Side-chain replacements in a minibinder against an NTF2 family protein

The target is a nuclear transport factor 2 (NTF2) family protein from Actinomycetes: MPAHGGFAPAPEDVEEVLAWFARYDALAVARDIEAMADQAMFPVNEVTDGQAETCDRERFVAQMTQELGGAGDIAMESARTPHFINENLVFVVTDATITAAGHSQQVRYGDLLVRCGGEWKFQTMVQGGWGES

The starting design is a helical minibinder of 94 residues: SEEVERFKARMRRLVAELEALGSPATALIIFALNFLISSASAPSFRHRVFAGYKNFRKLYEDAKGDFSPADFRVLAKVRQAFEDQIRKLEEQAQ

Structure prediction before any mutation:
């Protein structure tokens, strides 16, 4: 995708975004929910099929607590594809396989990251119906 | 809304029953139900319930060969909770 305004991402720009997600994933594994929340610019937009709403920090923390609280034997393998709008805006598509007890589910979702003070932050999370292929 | 919170409360109780059984075969279902509980809101409720039921049926069919009789009994309650809520939502749309 040619960048408007002349930006063409280098491999280093792609690797920076992938590394940022690797650090975020590690926070989720550690269940460090407050540190996960620190990676977002609130209010975060949450977009699904035909719906959009905003999520403040308190709601984000509650959602993550619920989602991570029961995930004992779940393994997730993610492949991420960054699509830069410009040097400060990147949309990342994640294709993930969630596995437990020999069964798996494939999911696909997206995240808009914005650069704030030199750091990437979530600004929009795009999730179709979970498990809806 | 009260309807949303009643559905979430019902599902939380069923998730607790599944967790108490400790069966590995229901793990993806538990994860999917926890996601439904966390993400459903008044504006998203209809979408989340219908999508969640579709996902539940797929996960159920994929794993049912590994369910114990106890798993089947609790999962029947989960199916009923979805079907009851879908019936209400369909009646509201008329």
């Amino acid at each position: 995708m040619p960048a408007h305004g002349g930006f063409a991402p280098a491999p280093e720009d792609v690797e920076e975004v992938l590394a940022w997600f690797a650090r975020y994933d590690a926070l989720a594994v550690a269940r460090d929910i407050e540190a996960m929340a620190d990676q977002a610019m609130f209010p975060v937009n949450e977009v699904t099929d035909g719906q959009a709403e905003t999520c403040d920090r308190e709601r984000f923390v509650a959602q993550m607590t619920q989602e991570l609280g029961g995930a004992g034997d779940i393994a997730m393998e993610s492949a991420r594809t960054p699509h830069f709008i410009n040097e400060n805006l990147v949309f990342v598509v994640t294709d993930a396989t969630i596995t437990a007890a020999g069964h798996s589910q494939q999911v696909r979702y997206g995240d808009l990251l914005v650069r704030c003070g030199g750091e990437w932050k979530f600004q929009t999370m795009v999730q179709g119906g979970w498990g809806e292929s | 809304s009260e309807e949303v919170e009643r559905f979430k409360a019902r599902m939380r109780r069923l998730v607790a029953e599944l967790e108490a059984l400790g069966s590995p075969a229901t793990a993806l279902i538990i994860f999917a139900l926890n996601f439904l509980i966390s993400s459903a809101s008044a504006p998203s409720f209809r979408h989340r319930v219908f999508a969640g039921y579709k996902n539940f049926r797929k996960l159920y069919e994929d794993a049912k060969g590994d369910f114990s009789p106890a798993d089947f009994r609790v999962l029947a309650k989960v199916r009923q909770a979805f079907e009851d809520q879908i019936r209400k939502l369909e009646e509201q749309a008329q």

The site spans strands, loops and a helix of the target. From the binder's helix 2, L28 and F31 rest on a largely nonpolar surface that includes target I74, I98, A100 and W130, while N34, F35, I37 and S38 meet the polar target helix bearing Q63, Q66 and E67. In the following loop, binder S41 hydrogen bonds to target E53. Helix 3 runs past target T48, D49, W130, Q105 and H103. All structures and effects on binding described here are computed, not measured.

1. F35V leaves predicted affinity about the same, so the starting design remains the incumbent, the best so far. The phenylalanine lies against target E67, Q127 and W130. Valine keeps E67 and W130 but falls short of Q127, and the backbone of binder P43 gains a hydrogen bond to target Q51. A large ring appears dispensable here.

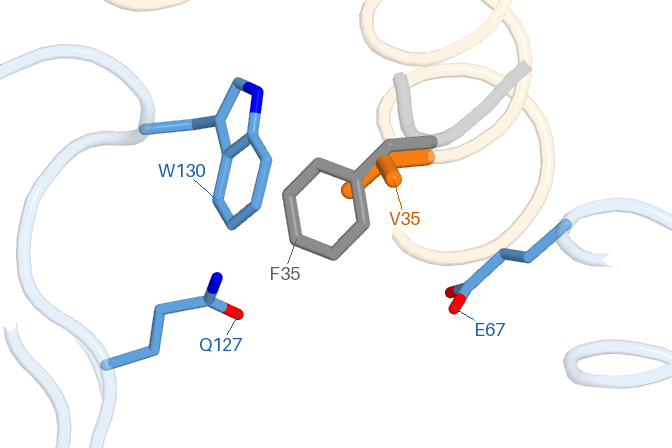
F35V is shown with target E67, Q127 and W130, the old side chain in gray, the new one in orange and target residues in blue. Each close-up shows one of several predicted models, with close polar atoms joined by dashes; the text follows the consensus of the predictions, so the two can differ.

2. With L59Q, the predicted effect is neutral and the incumbent stays. This helix 3 leucine leans on target Q105, and glutamine keeps that contact while adding a hydrogen bond. Meanwhile binder N55 loses its bond to the backbone of target W130, so gain and loss may cancel.

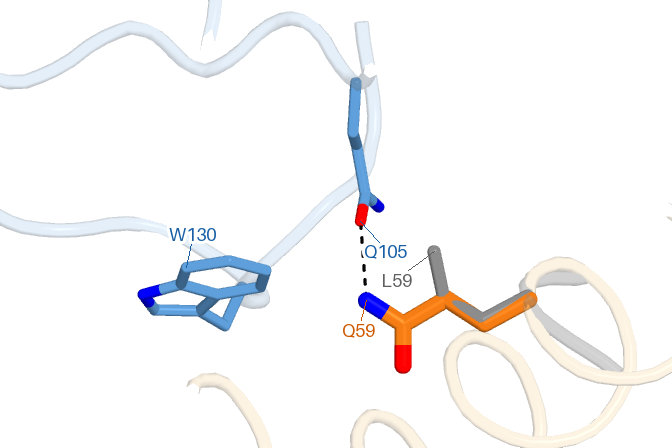
L59Q is shown beside target Q105 and W130.

3. Predicted affinity decreases sharply with L28S, and the mutant is dropped. The leucine nestles among target I98, A100, H103 and S104, whereas the serine mutant cannot be placed reliably on the target. There are thus no new contacts to read, but a small polar group is probably unable to replace a hydrophobic anchor.

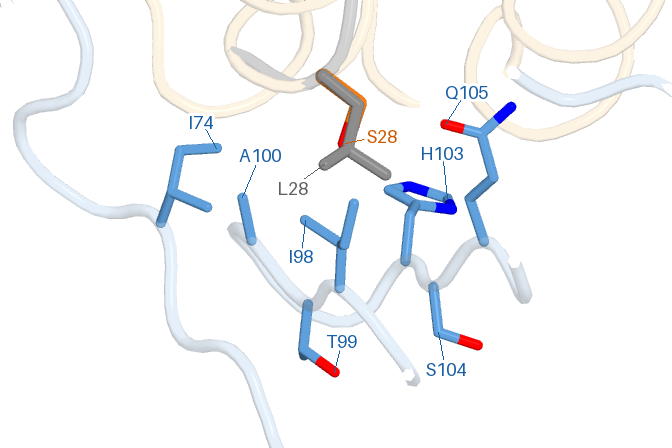
L28S is overlaid on the incumbent's pose, with target I74, I98, T99, A100, H103, S104 and Q105.

4. I37V makes no real difference to predicted affinity and is not kept. Valine, a carbon smaller, still rests on target Q66. Binder F31 loses target I74 and binder N55 its bond to the W130 backbone, while the binder's P43 backbone picks up target Q51. These shifts seem to cost little overall.

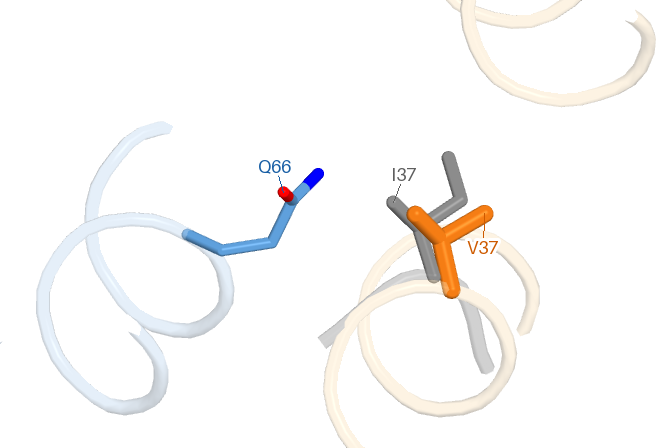
I37V is shown next to target Q66.

5. S39T and A63S together leave predicted affinity level, and neither is carried forward. Binder S39 has no stable partner, and threonine only grazes target E67 and Q127. Serine at 63 sits against target H103 as alanine does. Binder N55 again gives up its bond to the target W130 backbone without evident penalty.

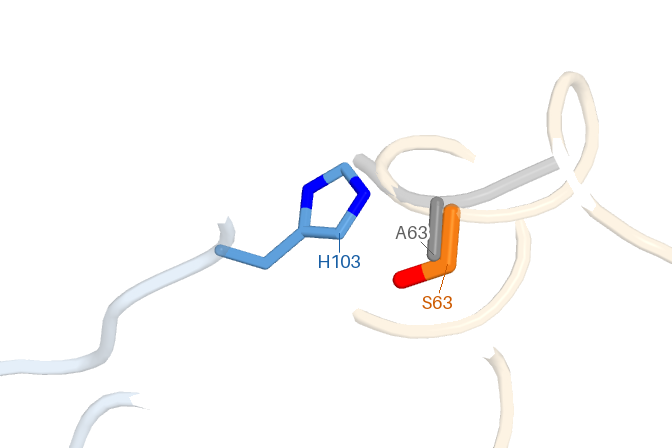
A63S is shown with target H103.

6. For F31M with A63V, predicted affinity is essentially unchanged, and the starting design stays in place. Methionine, flexible and nonpolar, covers target I74, I98 and W130 as the phenylalanine does. Valine keeps the contact with target H103, and binder R48 comes to rest on target T48. Nonpolar bulk may matter more than aromaticity at 31.

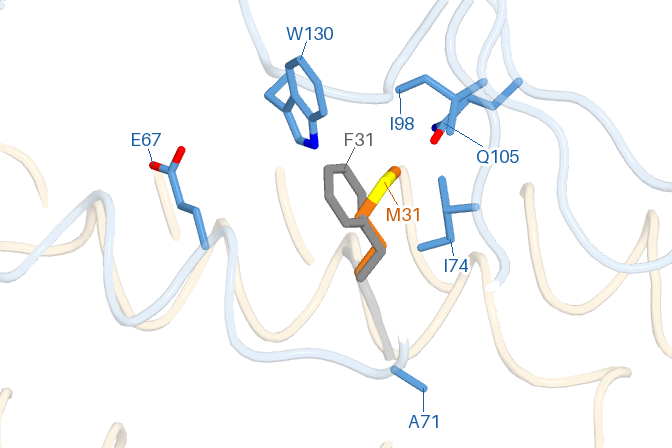
F31M is shown among target E67, A71, I74, I98, Q105 and W130.

7. F35H and P43K together give higher predicted affinity, and this mutant becomes the incumbent. Histidine keeps a ring against target W130 and trades the phenylalanine's packing against E67 and Q127 for a hydrogen bond to E67, which plausibly suits a spot between an indole and a carboxylate. Where proline only brushes target Q51 and E53, K43 lies against Q51 and bonds to it through the binder backbone. The bond from binder N55 to the W130 backbone is lost. Neither replacement is tested alone, so the credit belongs to the pair.

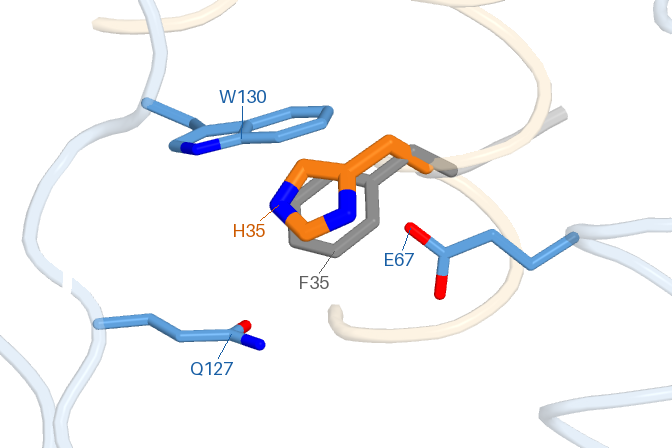
F35H is shown with target E67, Q127 and W130.

8. The predicted effect of S41N is negative, so serine is retained. Both side chains hydrogen bond to target E53, and the mutant even adds a contact between binder R48 and target G129. The contacts do not explain the decrease, though the loop may accommodate a smaller residue more easily.

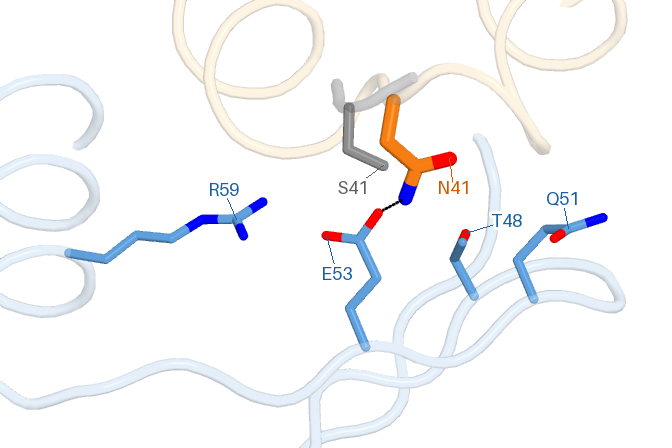
S41N is shown near target T48, Q51, E53 and R59.

9. With D66P, predicted affinity is lower and the incumbent stands. The aspartate hydrogen bonds to target H103, but proline finds no lasting contact, and binder A63 also comes away from H103. Proline lacks a backbone amide hydrogen and may distort this part of helix 3, so the cost could go beyond the missing side-chain bond.

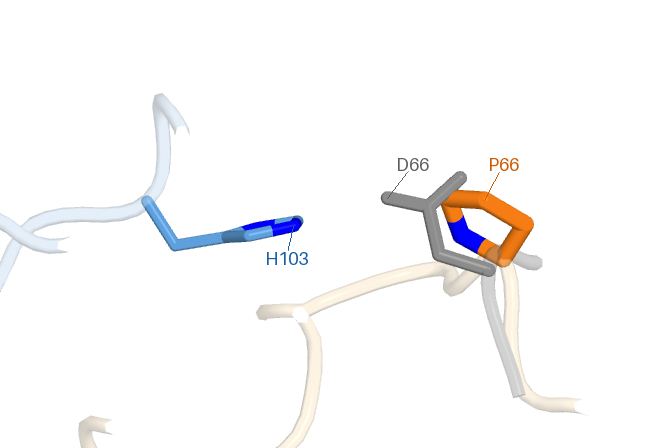
D66P is shown beside target H103.

10. Predicted affinity holds steady with I30T, which is not adopted. The isoleucine only skims target G70, and threonine makes no persistent contact. Although the binder's K43 backbone loses its bond to target Q51, position 30 looks peripheral.

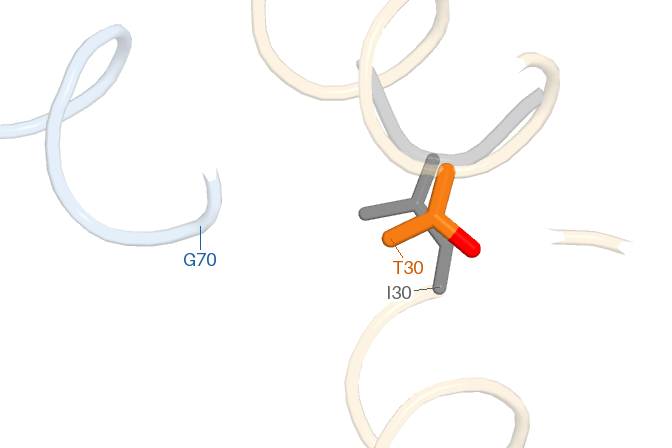
I30T is shown with target G70.

11. S41D decreases predicted affinity and is set aside. Aspartate lies against target R59 and forms a salt bridge with it, but also puts a negative charge beside E53, the serine's hydrogen-bond partner. Repulsion may contribute. Since neutral asparagine also fares worse, the broader inference is that the compact serine fits this loop better than either larger side chain.

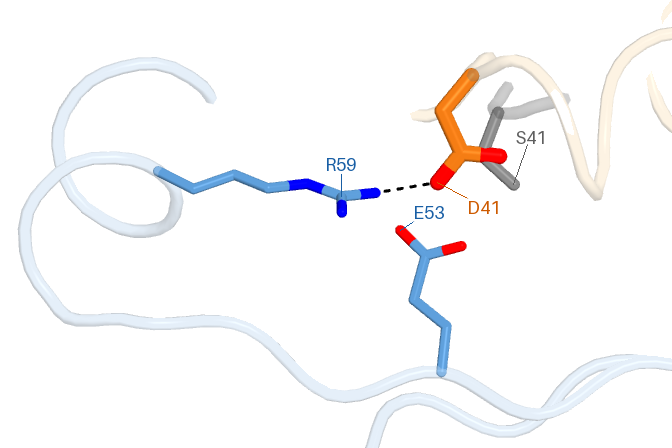
S41D is shown with target E53 and R59.

12. Predicted affinity increases with S39R, which joins H35 and K43 in the incumbent. The serine scarcely reaches target Q127, whereas the long, positive arginine forms a salt bridge with target E67. Binder H35 gains a hydrogen bond to target Q127, and binder H47 bonds to target T48 and the G129 backbone. Backbone bonds from binder S38 to target Q63 and from binder K43 to target Q51 disappear. Charge pairing is the likeliest source of the gain, perhaps helped by the rearranged bonds.

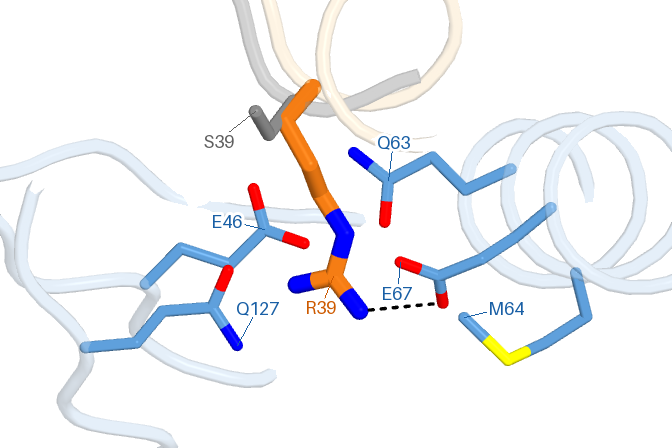
S39R is shown among target E46, Q63, M64, E67 and Q127.

13. For S38G the predicted effect is positive, and the glycine is carried forward. Serine presses against target Q63, Q66 and E67, while glycine makes only glancing contact with Q63 and Q66. Reduced contact does not itself explain a gain. Possibly, removing the side chain lets helix 2 settle more comfortably against the target helix.

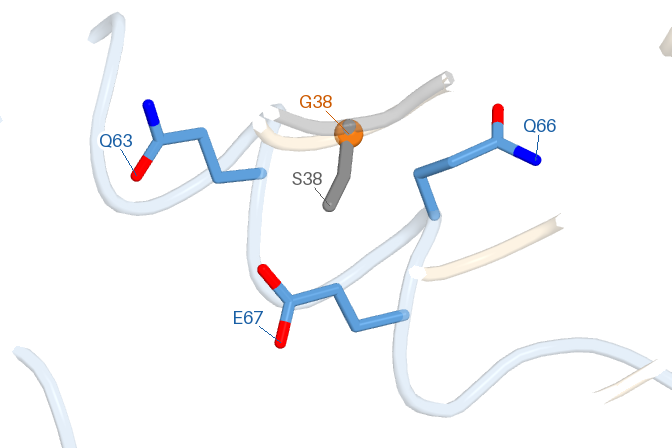
S38G is shown facing target Q63, Q66 and E67.

14. Combining R12S with H47N has a neutral predicted effect, and the incumbent is unchanged. R12, on binder helix 1, hydrogen bonds to target Q66 in the incumbent, and serine loses that link. Binder H47 by now rests on target D49 and bonds to it, whereas asparagine bonds to the D49 backbone. Neither original side chain seems essential, unless the replacements offset each other.

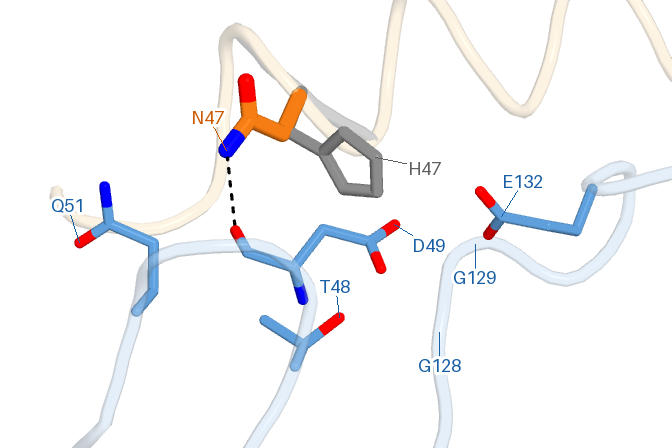
H47N is shown with target T48, D49, Q51, G128, G129 and E132.

15. I37K gives much lower predicted affinity and is rejected. Isoleucine sits against target Q66, but lysine hardly engages it. The binder shifts on the target, and its R12 and N34 both lose their hydrogen bonds to Q66. Given that valine is tolerated, a branched nonpolar side chain here probably helps seat Q66 among its polar partners.

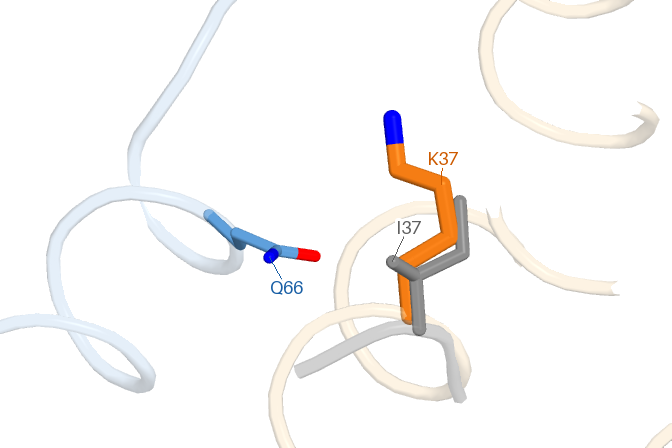
I37K is shown next to target Q66.

16. Predicted affinity is about the same with H47S, so the histidine stays. Serine gives up the hydrogen bond to target D49 and retains only a faint contact with it. Taken with the asparagine mutant, this suggests that position 47 contributes little.

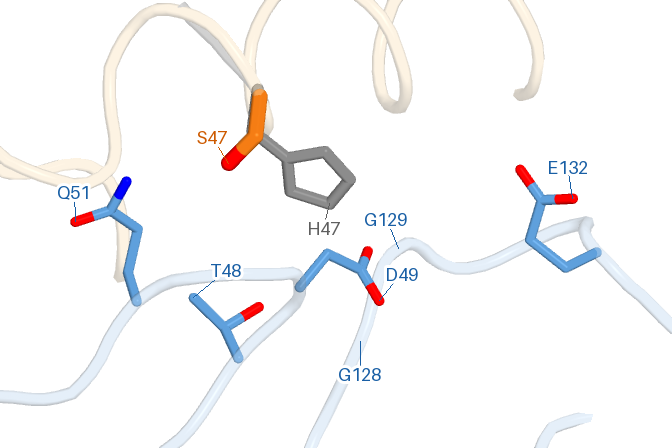
H47S is shown with target T48, D49, Q51, G128, G129 and E132.

17. With G38L and N55L, the predicted effect is strongly negative, and neither is kept. Despite its bulk, L38 only grazes target Q66. L55 stays on target W130 but lacks the asparagine's hydrogen bond to Q105 and its contact with G131. Binder R12 and I37 let go of target Q66, and binder F31 leaves target I74. New contacts, from binder A32 to target W130 and from binder R39 to target R59 and Q63, do not compensate. Crowding at 38 and lost polarity at 55 are both plausible causes, and this mutant cannot separate them.

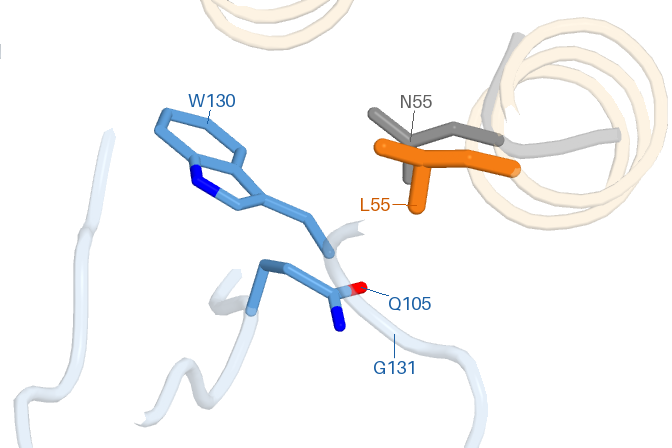
N55L is shown with target Q105, W130 and G131.

The best design overall is mutant 13, which carries F35H, S38G, S39R and P43K. Its predicted affinity is far higher than that of the start, and its interface is modelled with confidence.

Its sequence is: SEEVERFKARMRRLVAELEALGSPATALIIFALNHLIGRASAKSFRHRVFAGYKNFRKLYEDAKGDFSPADFRVLAKVRQAFEDQIRKLEEQAQ

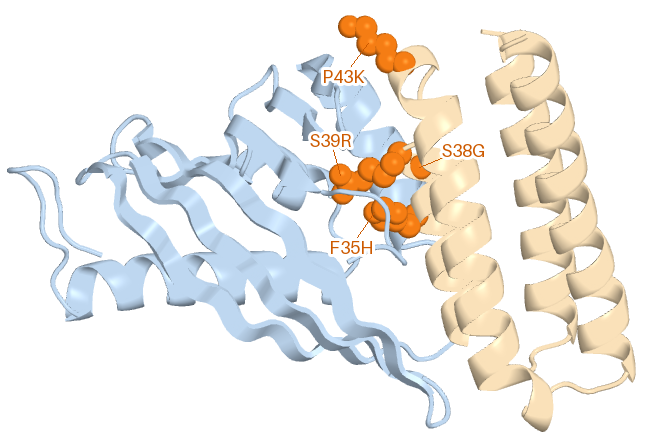
The final complex is shown with the target in pale blue, the binder in pale orange and the side chains that differ from the start as orange spheres.

Against this target, the predictions favor a hydrophobic anchor with well-matched polar contacts beside it. The anchor is binder L28, on the target surface around I98 and A100, supported by a large nonpolar residue at 31 over I74 and W130. Facing the target helix, they favor a branched nonpolar residue at 37 against Q66, glycine at 38, and arginine at 39 to pair with E67. Histidine at 35, between target E67 and W130, and lysine at 43, near target E53, are favored as a pair. Serine is preferred at 41 for its bond to E53, and binder N55 and D66 are reasonable to keep as partners for target Q105 and H103.

Binder positions 12, 30, 47, 59 and 63 appear to tolerate the replacements tried. The predictions argue against a small polar residue at 28, lysine at 37, asparagine or aspartate at 41, proline at 66, and leucines at 38 and 55 together.